The surface that this antibody Fv covers on UPF0102 protein A3738_15885, from unclassified Oleiphilus, takes in a helix, the following loop and strand, a nearby turn and the C-terminal tail.

Target sequence: MNNKGTKYERLAEKHLLKNGLKLIARNYSCRLGEIDLIMRDHHAIVFVEVRYRKTDTFGSAQESINNPKQAKLVKTALLYMQQHKLFDSTCRFDTVTFDTHECKQPINWIKSAFGAH

Starting antibody: VH: DVQLQESGPSLVKPSQTLSLTCSVTGDSISRGAWSWIRKFPGNRLEYMGYVAESGYTFYNPSLKSRISITRDTSKNQYYLDLNSVTTEDTATYYCANSVTKYWGQGTLVTVSA VL: DIVLTQSPATLSVTPGNSVSLSCRASQSVIGFYHWYQQKSHESPRLLIKATPYLESGIPSRFSGSGSGTDFTLSINSVETEDFGMYFCQQRYLNLITFGGGTKLEIK

Computed backbone of the complex, before any changes:
Amino acid sequence: MNNKGTKYERLAEKHLLKNGLKLIARNYSCRLGEIDLIMRDHHAIVFVEVRYRKTDTFGSAQESINNPKQAKLVKTALLYMQQHKLFDSTCRFDTVTFDTHECKQPINWIKSAFGAH
Amino acid sequence: DVQLQESGPSLVKPSQTLSLTCSVTGDSISRGAWSWIRKFPGNRLEYMGYVAESGYTFYNPSLKSRISITRDTSKNQYYLDLNSVTTEDTATYYCANSVTKYWGQGTLVTVSA
Amino acid sequence: DIVLTQSPATLSVTPGNSVSLSCRASQSVIGFYHWYQQKSHESPRLLIKATPYLESGIPSRFSGSGSGTDFTLSINSVETEDFGMYFCQQRYLNLITFGGGTKLEIK
């Protein structure tokens, strides 16, 4: 994770905290993959992918957790929940996307951006 | 404590739509995911699907052309609609939270002419 | 998709004896494996959460074990109140699959 990624992760974290989520972990990593932020929303464990848009990838970023990356995130999330005994919690996968081309940095938070199969 | 209660008809004719309501108390359905499960006369359980807080739905592939799960957060209720039922849809229907920790009492729905 | 195969379909036991119920997954995936009891005219009751953890309020004669594709529910010294259906369940995030069930009945 570079300084730009860390900046956007902190901005995403602040936004999610303001909206009532509680921080559990930052930058969780294991042999299966990585998760940028892990938050709690009541009974739900929220696994957050933070993205920032390059000009040529805007549409991809919003819908763009492709099948291999989704599978990796799901496996990583399951391992996290197993290791931390989060058996009574539901989970969801959110994205927080930033447009990096403007002085404004609009935040696009999508809850349940993809479903768990 | 979270409580779920199913309501709806106990008898439905073939080809009609089976419609059930789950009333939830002790938690808000605007958070988490909420599911329907049925138990056939032979004691087999089938997970039917859920509706998530975003409105995302998942349906068991065996049912996805016939099933709809919706909700009304202002009433704290969510609903099952199962279209074009046959006698093979006779079962006890349960609502449950998505991790199946909290279950309703179940309601038997018989599909017969 | 994952299939959970429970065996035997029916298990007859004399109260006081111990039994083991089997659940086999069609493939080894990360997930939580739960066990439920359902007595006549009742809703399913969670016994073992994310094998091997015993749910609060469940008697210690129940225990769960296993990993990979093979999971076992053990009941040490079966009591008359234990007869009924037993289901294993795999939870993969919010997705749920049930086994076919084992009926525990008095011998």
């Amino acid at each position: 994770m570079n300084n730009k990624g860390t900046k956007y992760e902190r901005l995403a974290e602040k936004h999610l905290l303001k909206n009532g989520l509680k921080l559990i972990a930052r930058n969780y990593s294991c042999r299966l993959g990585e998760i940028d932020l892990i938050m709690r929303d009541h009974h739900a464990i929220v696994f957050v992918e933070v993205r920032y848009r390059k000009t040529d990838t805007f549409g991809s970023a919003q819908e763009s957790i492709n099948n291999p990356k989704q599978a990796k995130l799901v496996k990583t999330a399951l391992l996290y929940m197993q290791q931390h005994k989060l058996f009574d919690s539901t989970c969801r996968f959110d994205t927080v996307t930033f447009d990096t081309h403007e002085c404004k940095q609009p935040i696009n938070w999508i809850k349940s951006a993809f479903g768990a199969h | 404590d979270v409580q779920l209660q199913e309501s709806g008809p106990s008898l439905v004719k073939p080809s009609q739509t089976l419609s059930l309501t789950c009333s939830v108390t002790g938690d808000s359905i605007s958070r988490g995911a909420w599911s329907w499960i049925r138990k056939f006369p032979g004691n087999r359980l089938e997970y039917m699907g859920y509706v998530a807080e975003s409105g995302y739905t998942f349906y068991n592939p065996s049912l996805k052309s016939r099933i709809s799960i919706t909700r009304d957060t202002s009433k704290n209720q969510y609903y099952l609609d199962l279209n074009s039922v046959t006698t093979e849809d006779t079962a006890t229907y349960y609502c449950a939270n998505s991790v199946t920790k909290y279950w309703g009492q179940g309601t038997l729905v018989t599909v017969s002419a | 998709d994952i299939v959970l195969t429970q065996s035997p379909a029916t298990l007859s036991v004399t109260p006081g004896n111990s039994v083991s119920l089997s659940c086999r997954a069609s493939q080894s995936v990360i997930g939580f494996y739960h066990w439920y009891q359902q007595k006549s005219h009742e809703s399913p009751r969670l016994l073992i959460k994310a094998t091997p953890y015993l749910e609060s309020g469940i008697p210690s004669r129940f225990s769960g074990s296993g990993s990979g594709t093979d999971f076992t529910l053990s009941i040490n010294s079966v009591e008359t109140e234990d007869f009924g259906m037993y289901f294993c369940q795999q939870r993969y995030l919010n997705l749920i699959t049930f086994g076919g069930g084992t009926k525990l009945e008095i011998k």

Every structure and outcome here is predicted; none is measured. Numbering is sequential along each chain, with no antibody scheme applied. Each variant is compared with the parent sequence, the best design so far, and only improvements carry forward.

Do light-chain I30->Y and R91->S undermine what the parent sequence already does well?

Result: Yes, predicted binding falls sharply. Isoleucine rests against target L78, and arginine hydrogen-bonds to the backbone of target F87. The variant cannot be placed reliably, so its new contacts are unknown.

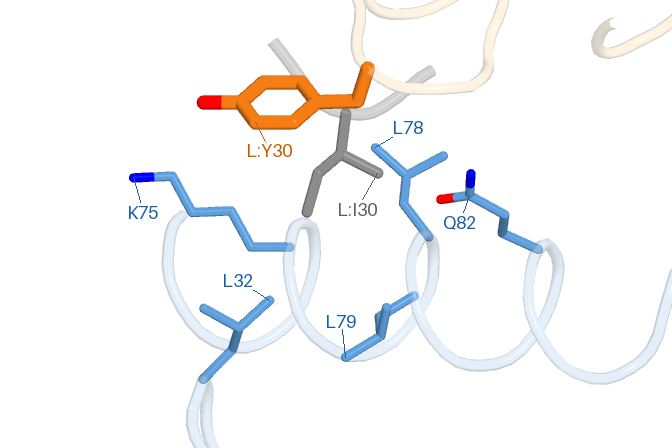
Light-chain I30->Y on the parent's pose near target L78, L79 and Q82, with the old side chain gray, the new one orange and target residues blue. In every panel, a dashed line is a polar contact in that particular model; the description keeps to bonds found in a majority of the models.

In the model, do heavy-chain R31->T and S98->R with light-chain L93->T tighten or loosen the complex?

Result: Neither; predicted binding is about the same. The light-chain threonine gives up leucine's hydrophobic contacts, and the heavy-chain threonine loses target H42. The antibody shifts, and the new arginine reaches target A116 and H117, which may compensate.

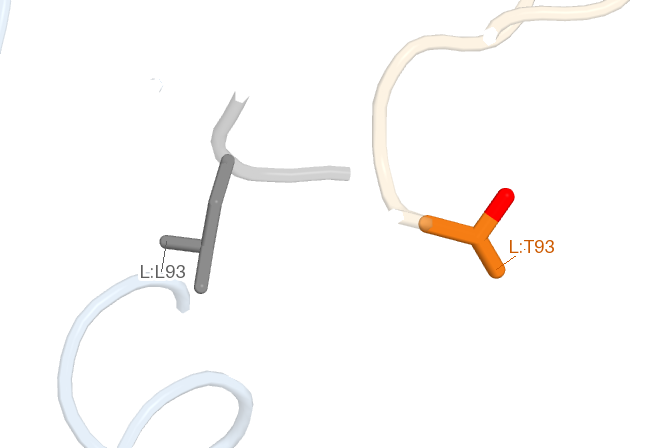
Light-chain L93->T, with the parent laid onto the new pose and no target residue close enough to draw.

How do light-chain A50->F and L93->V look for binding?

Result: Very poor; predicted binding deteriorates greatly. Alanine touches target F87, while leucine fits among target V74, L78, C91, F93 and A116. Phenylalanine may crowd the first site and valine underfill the second, but no dependable pose confirms either idea.

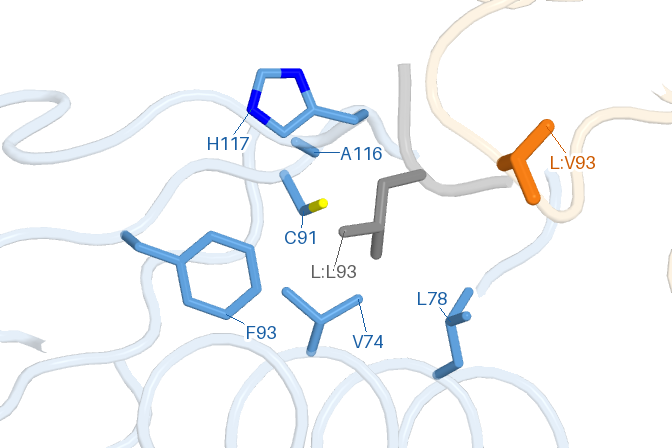
Light-chain L93->V on the parent's pose, with target V74, L78, C91 and F93.

If you try light-chain R91->N and L95->M, what outcome do you anticipate?

Result: A decline in predicted binding. Asparagine, probably too short, loses arginine's hydrogen bond to the backbone of target F87. Methionine keeps leucine's contact with target H117 but not A116.

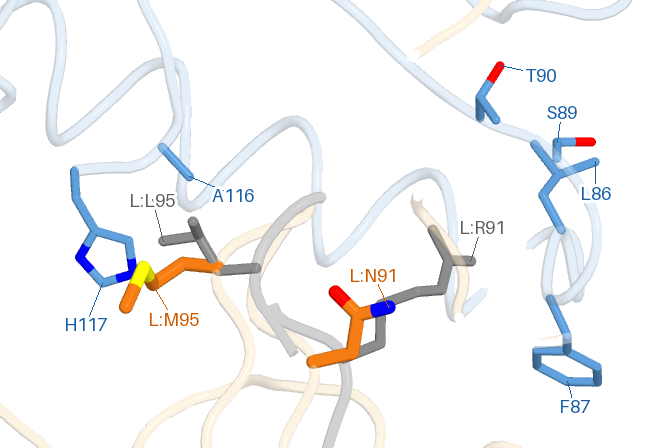
Light-chain L95->M and R91->N, with target F87, S89, A116 and H117.

Is the target bound less tightly after heavy-chain V99->S and light-chain L93->D?

Result: Yes, far less tightly in the model. Valine contacts target T90, and leucine occupies the patch around target L78 and F93. Burying a charge in that patch is probably costly, though the variant's placement is uncertain.

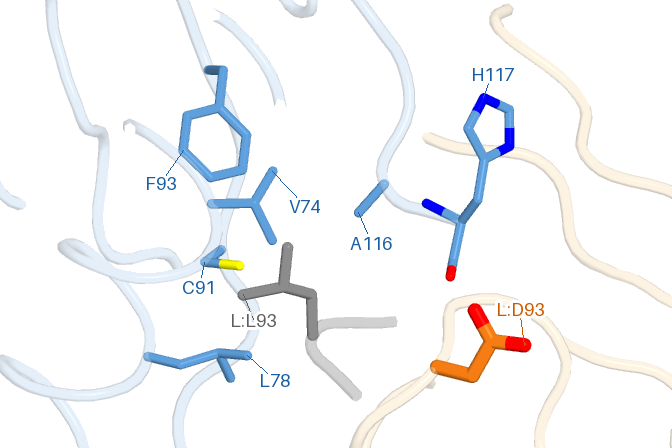
Light-chain L93->D on the parent's pose, with target V74, L78, C91 and F93.

Do light-chain R91->S and Y92->W weaken binding?

Result: Yes, they are predicted to. Arginine bonds to the backbone of target F87, and tyrosine lies against target V74 and L78. Serine has less reach and tryptophan needs more room, but without a trustworthy pose the cause stays open.

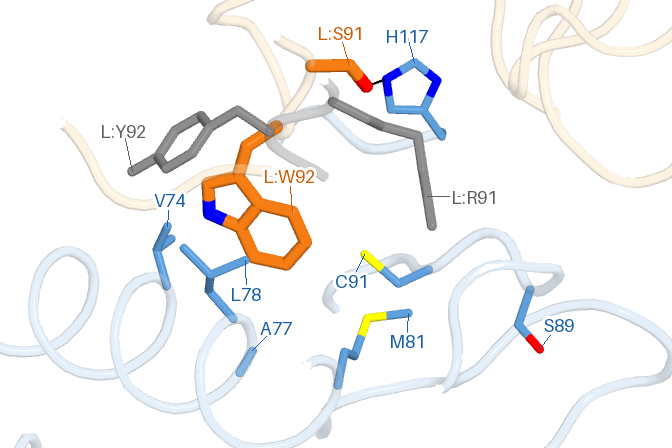
Light-chain Y92->W and R91->S, with target V74, L78, M81 and S89.

Do heavy-chain R31->N and light-chain G31->A undermine the parent sequence's hold?

Result: No, they build on it, improving predicted binding. Asparagine loses arginine's hydrogen bond to target H42 but still touches it, and bonds backbone to backbone with target H43. Heavy-chain D27 also gains a bond to that histidine, suggesting a better fit at this turn. Alanine, like glycine, makes no steady contact. Both swaps enter the parent sequence.

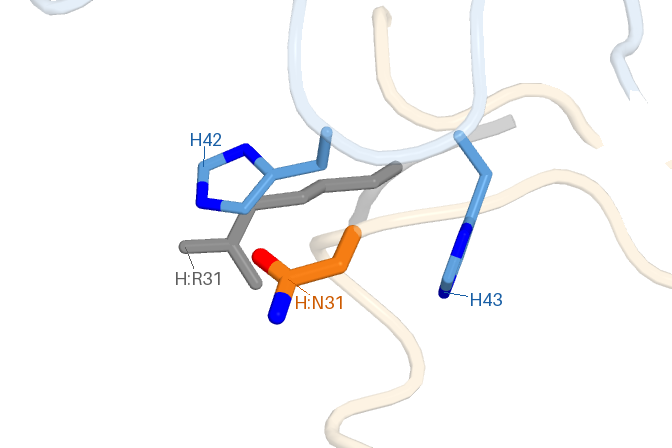
Heavy-chain R31->N, with target H42 and H43.

In the model, do light-chain F32->Y and A50->K tighten or loosen the complex?

Result: They loosen the modelled complex greatly. Both original residues touch target F87, and phenylalanine also meets target M81 and Q82. A hydroxyl and a long charged side chain may suit this largely nonpolar spot poorly, although no reliable pose emerges.

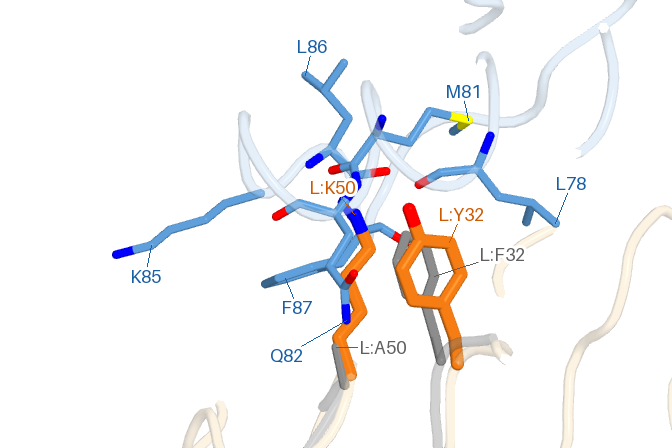
Light-chain F32->Y and A50->K on the parent's pose, with target M81, Q82 and F87.

How do heavy-chain G32->K and V99->I with light-chain N94->Y look for binding?

Result: Poor; predicted binding deteriorates. Isoleucine keeps valine's contact with target T90 and adds D88, while lysine, like glycine, finds no steady partner. Tyrosine loses asparagine's hydrogen bond to the backbone of target C91, and heavy-chain D27 releases target H43. These losses may outweigh the added packing.

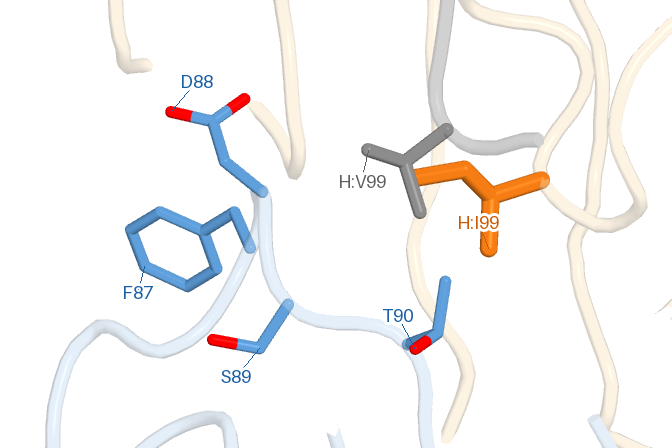
Heavy-chain V99->I, with target D88 and T90.

What do you anticipate from heavy-chain F58->L and K101->R?

Result: Essentially no change in predicted binding. Arginine keeps lysine's positive charge and its salt bridge to target D88. Leucine loses phenylalanine's contact with target H117, apparently at little net cost.

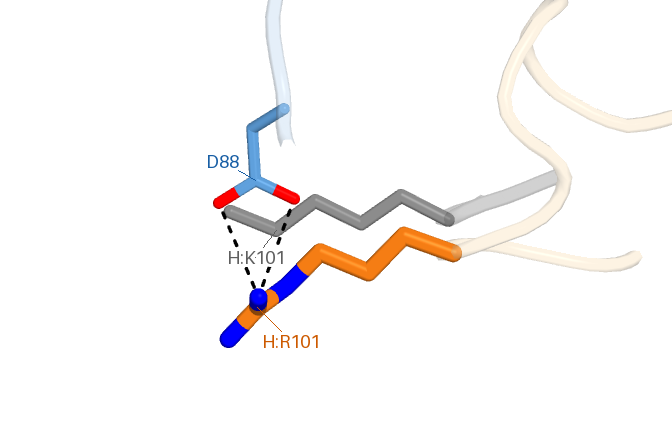
Heavy-chain K101->R, with target D88.

Is the target bound less tightly after heavy-chain A52->D and V99->I with light-chain I30->L?

Result: No, it is predicted to be bound far more tightly. Aspartate hydrogen-bonds to target S112, where alanine has no steady contact. The heavy-chain isoleucine spans target D88 as well as T90, and the light-chain leucine covers target L79 as well as L78. Heavy-chain Y56 also gains contacts with target F114 and G115. No swap can be credited alone, and all three enter the parent sequence.

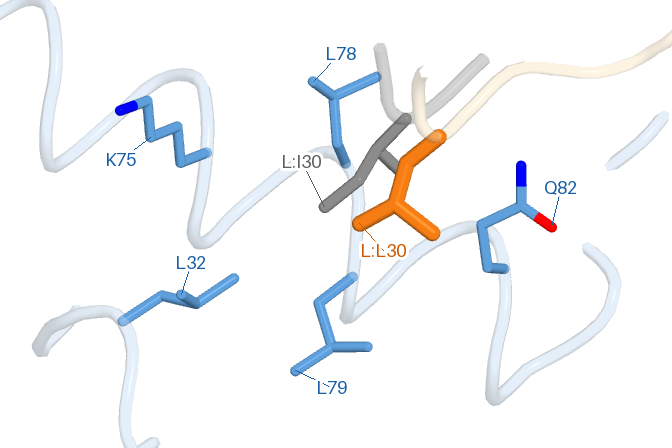
Light-chain I30->L, with target L78 and L79.

Do light-chain A50->Y and R91->G weaken binding?

Result: Yes, severely, according to the prediction. Glycine loses arginine's hydrogen bonds to the backbone of target F87 and S89. Tyrosine keeps alanine's contact with target F87 and adds L78 and C91, but the antibody sits differently, so these are not simple additions to the old interface.

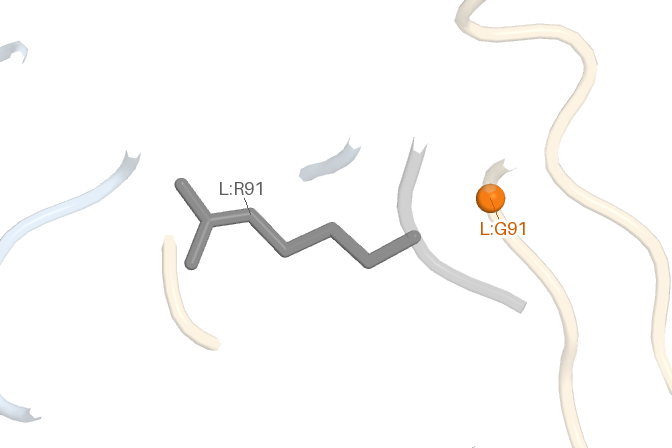
Light-chain R91->G, with the parent laid onto the new pose and no target residue close enough to draw.

Do heavy-chain A33->V and Y50->M with light-chain R91->Y undermine what already works?

Result: Yes, predicted binding drops steeply. The antibody adopts another pose, with valine brushing target D88 and methionine meeting target H43; their predecessors only graze the target. The light-chain tyrosine lies against target M81, F87 and C91, which seemingly cannot make up for the old arrangement and arginine's hydrogen bonds.

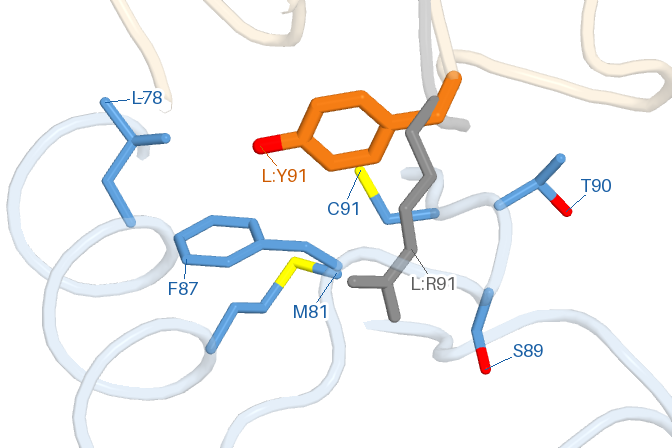
Light-chain R91->Y, with the parent laid onto the new pose, near target M81, F87 and C91.

In the model, do heavy-chain Y50->R and Y56->L with light-chain L93->I tighten or loosen the complex?

Result: The modelled complex is much looser. The heavy-chain leucine loses tyrosine's broad contact with the target's tail, including hydrogen bonds to G115 and H117. The light-chain isoleucine, branched differently from leucine, misses target A77 and A116. Arginine replaces a glancing contact and finds no steady partner.

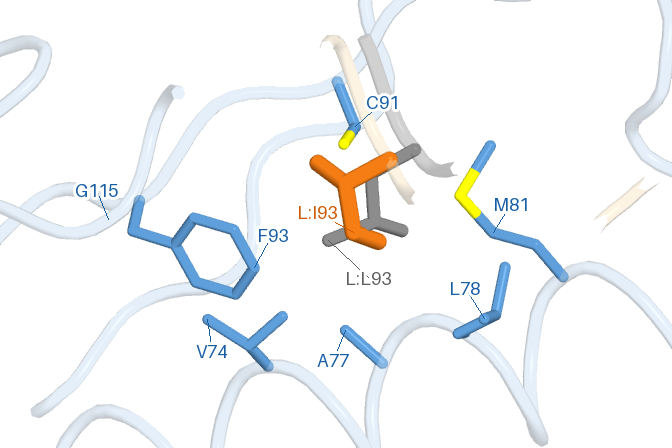
Light-chain L93->I, with target V74, A77, L78 and F93.

How do heavy-chain D52->S and F58->Q with light-chain Y92->H look for binding?

Result: Poor; computed binding declines. Serine loses aspartate's hydrogen bond to target S112, and histidine only skims target V74, L78 and H117, where tyrosine packs. Glutamine trades contact with target H117 for a bond to the A116 backbone, apparently too little to compensate.

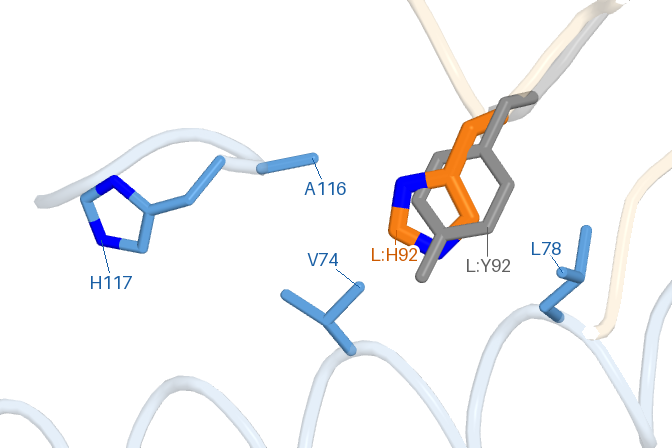
Light-chain Y92->H, with target V74, L78, A116 and H117.

If you try heavy-chain D52->S with light-chain L93->F, what do you expect?

Result: A large decline in predicted binding. Serine again loses the bond to target S112. Phenylalanine keeps all of leucine's partners and adds target M81, so lost packing there is no explanation. Its bulk may strain the fit, but the two swaps cannot be separated.

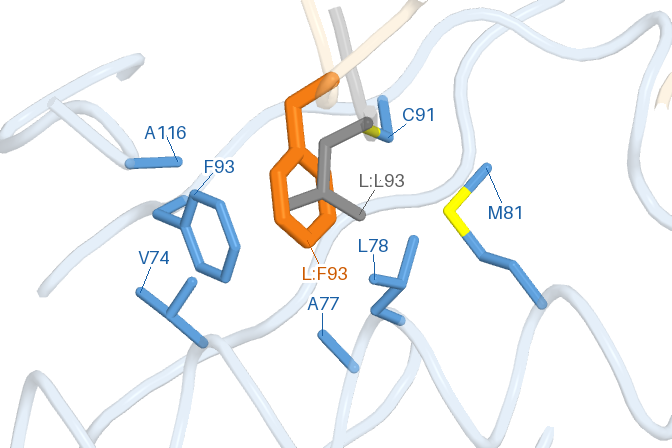
Light-chain L93->F, with target V74, L78, M81 and F93.

Is the target bound less tightly after heavy-chain E53->Q and light-chain F32->Q?

Result: No, about equally tightly in the model. The heavy-chain glutamine replaces a salt bridge to target R92 with a hydrogen bond, and a like-charge encounter with target D41 with a bond to its backbone. The light-chain glutamine keeps target F87 but loses M81, Q82 and L86. Gains and losses may cancel.

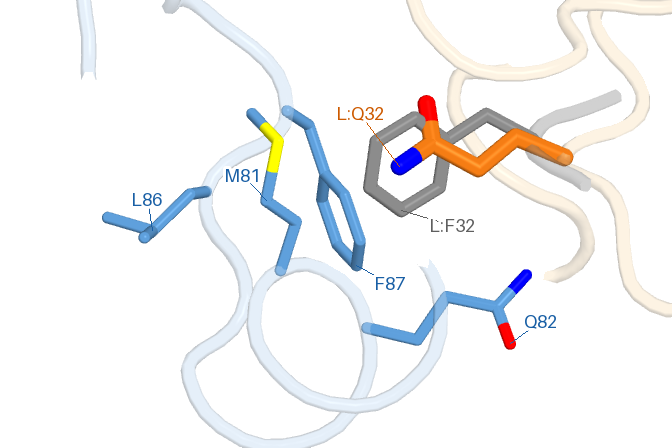
Light-chain F32->Q, with target M81, Q82, L86 and F87.

The best design carries heavy-chain R31->N, A52->D and V99->I with light-chain I30->L and G31->A. It is predicted to bind far better than the start, through a confidently modelled interface.

Final antibody: VH: DVQLQESGPSLVKPSQTLSLTCSVTGDSISNGAWSWIRKFPGNRLEYMGYVDESGYTFYNPSLKSRISITRDTSKNQYYLDLNSVTTEDTATYYCANSITKYWGQGTLVTVSA VL: DIVLTQSPATLSVTPGNSVSLSCRASQSVLAFYHWYQQKSHESPRLLIKATPYLESGIPSRFSGSGSGTDFTLSINSVETEDFGMYFCQQRYLNLITFGGGTKLEIK

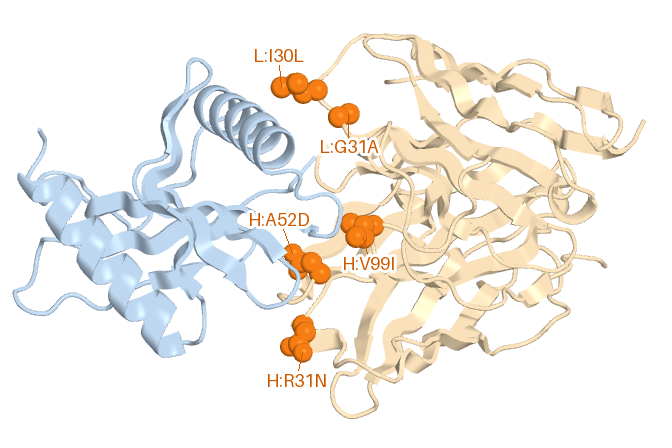
The whole final complex, with the target pale blue, the binder pale orange and side chains that differ from the start as orange spheres.

Because every variant combines swaps, the preferences at single positions are inferences. On the target's helix and neighboring strand, the predictions favor well-fitted hydrophobic or aromatic side chains: light-chain L30, Y92 and L93. Around target F87 and D88, they favor a small light-chain A50, a long hydrogen-bond donor in light-chain R91, a nonpolar heavy-chain I99 and a positive charge at heavy-chain position 101. They also favor hydrogen bonding from light-chain N94 to target C91, from heavy-chain D27 and N31 to the target's histidine turn, and from heavy-chain D52 and Y56 to its tail.

The predictions argue against replacing light-chain R91, enlarging light-chain A50 or removing the hydrogen bonds to the tail. Changing the size, branching or charge of light-chain L93 also looks risky: only the threonine variant keeps pace, and it does so in a shifted pose with other swaps.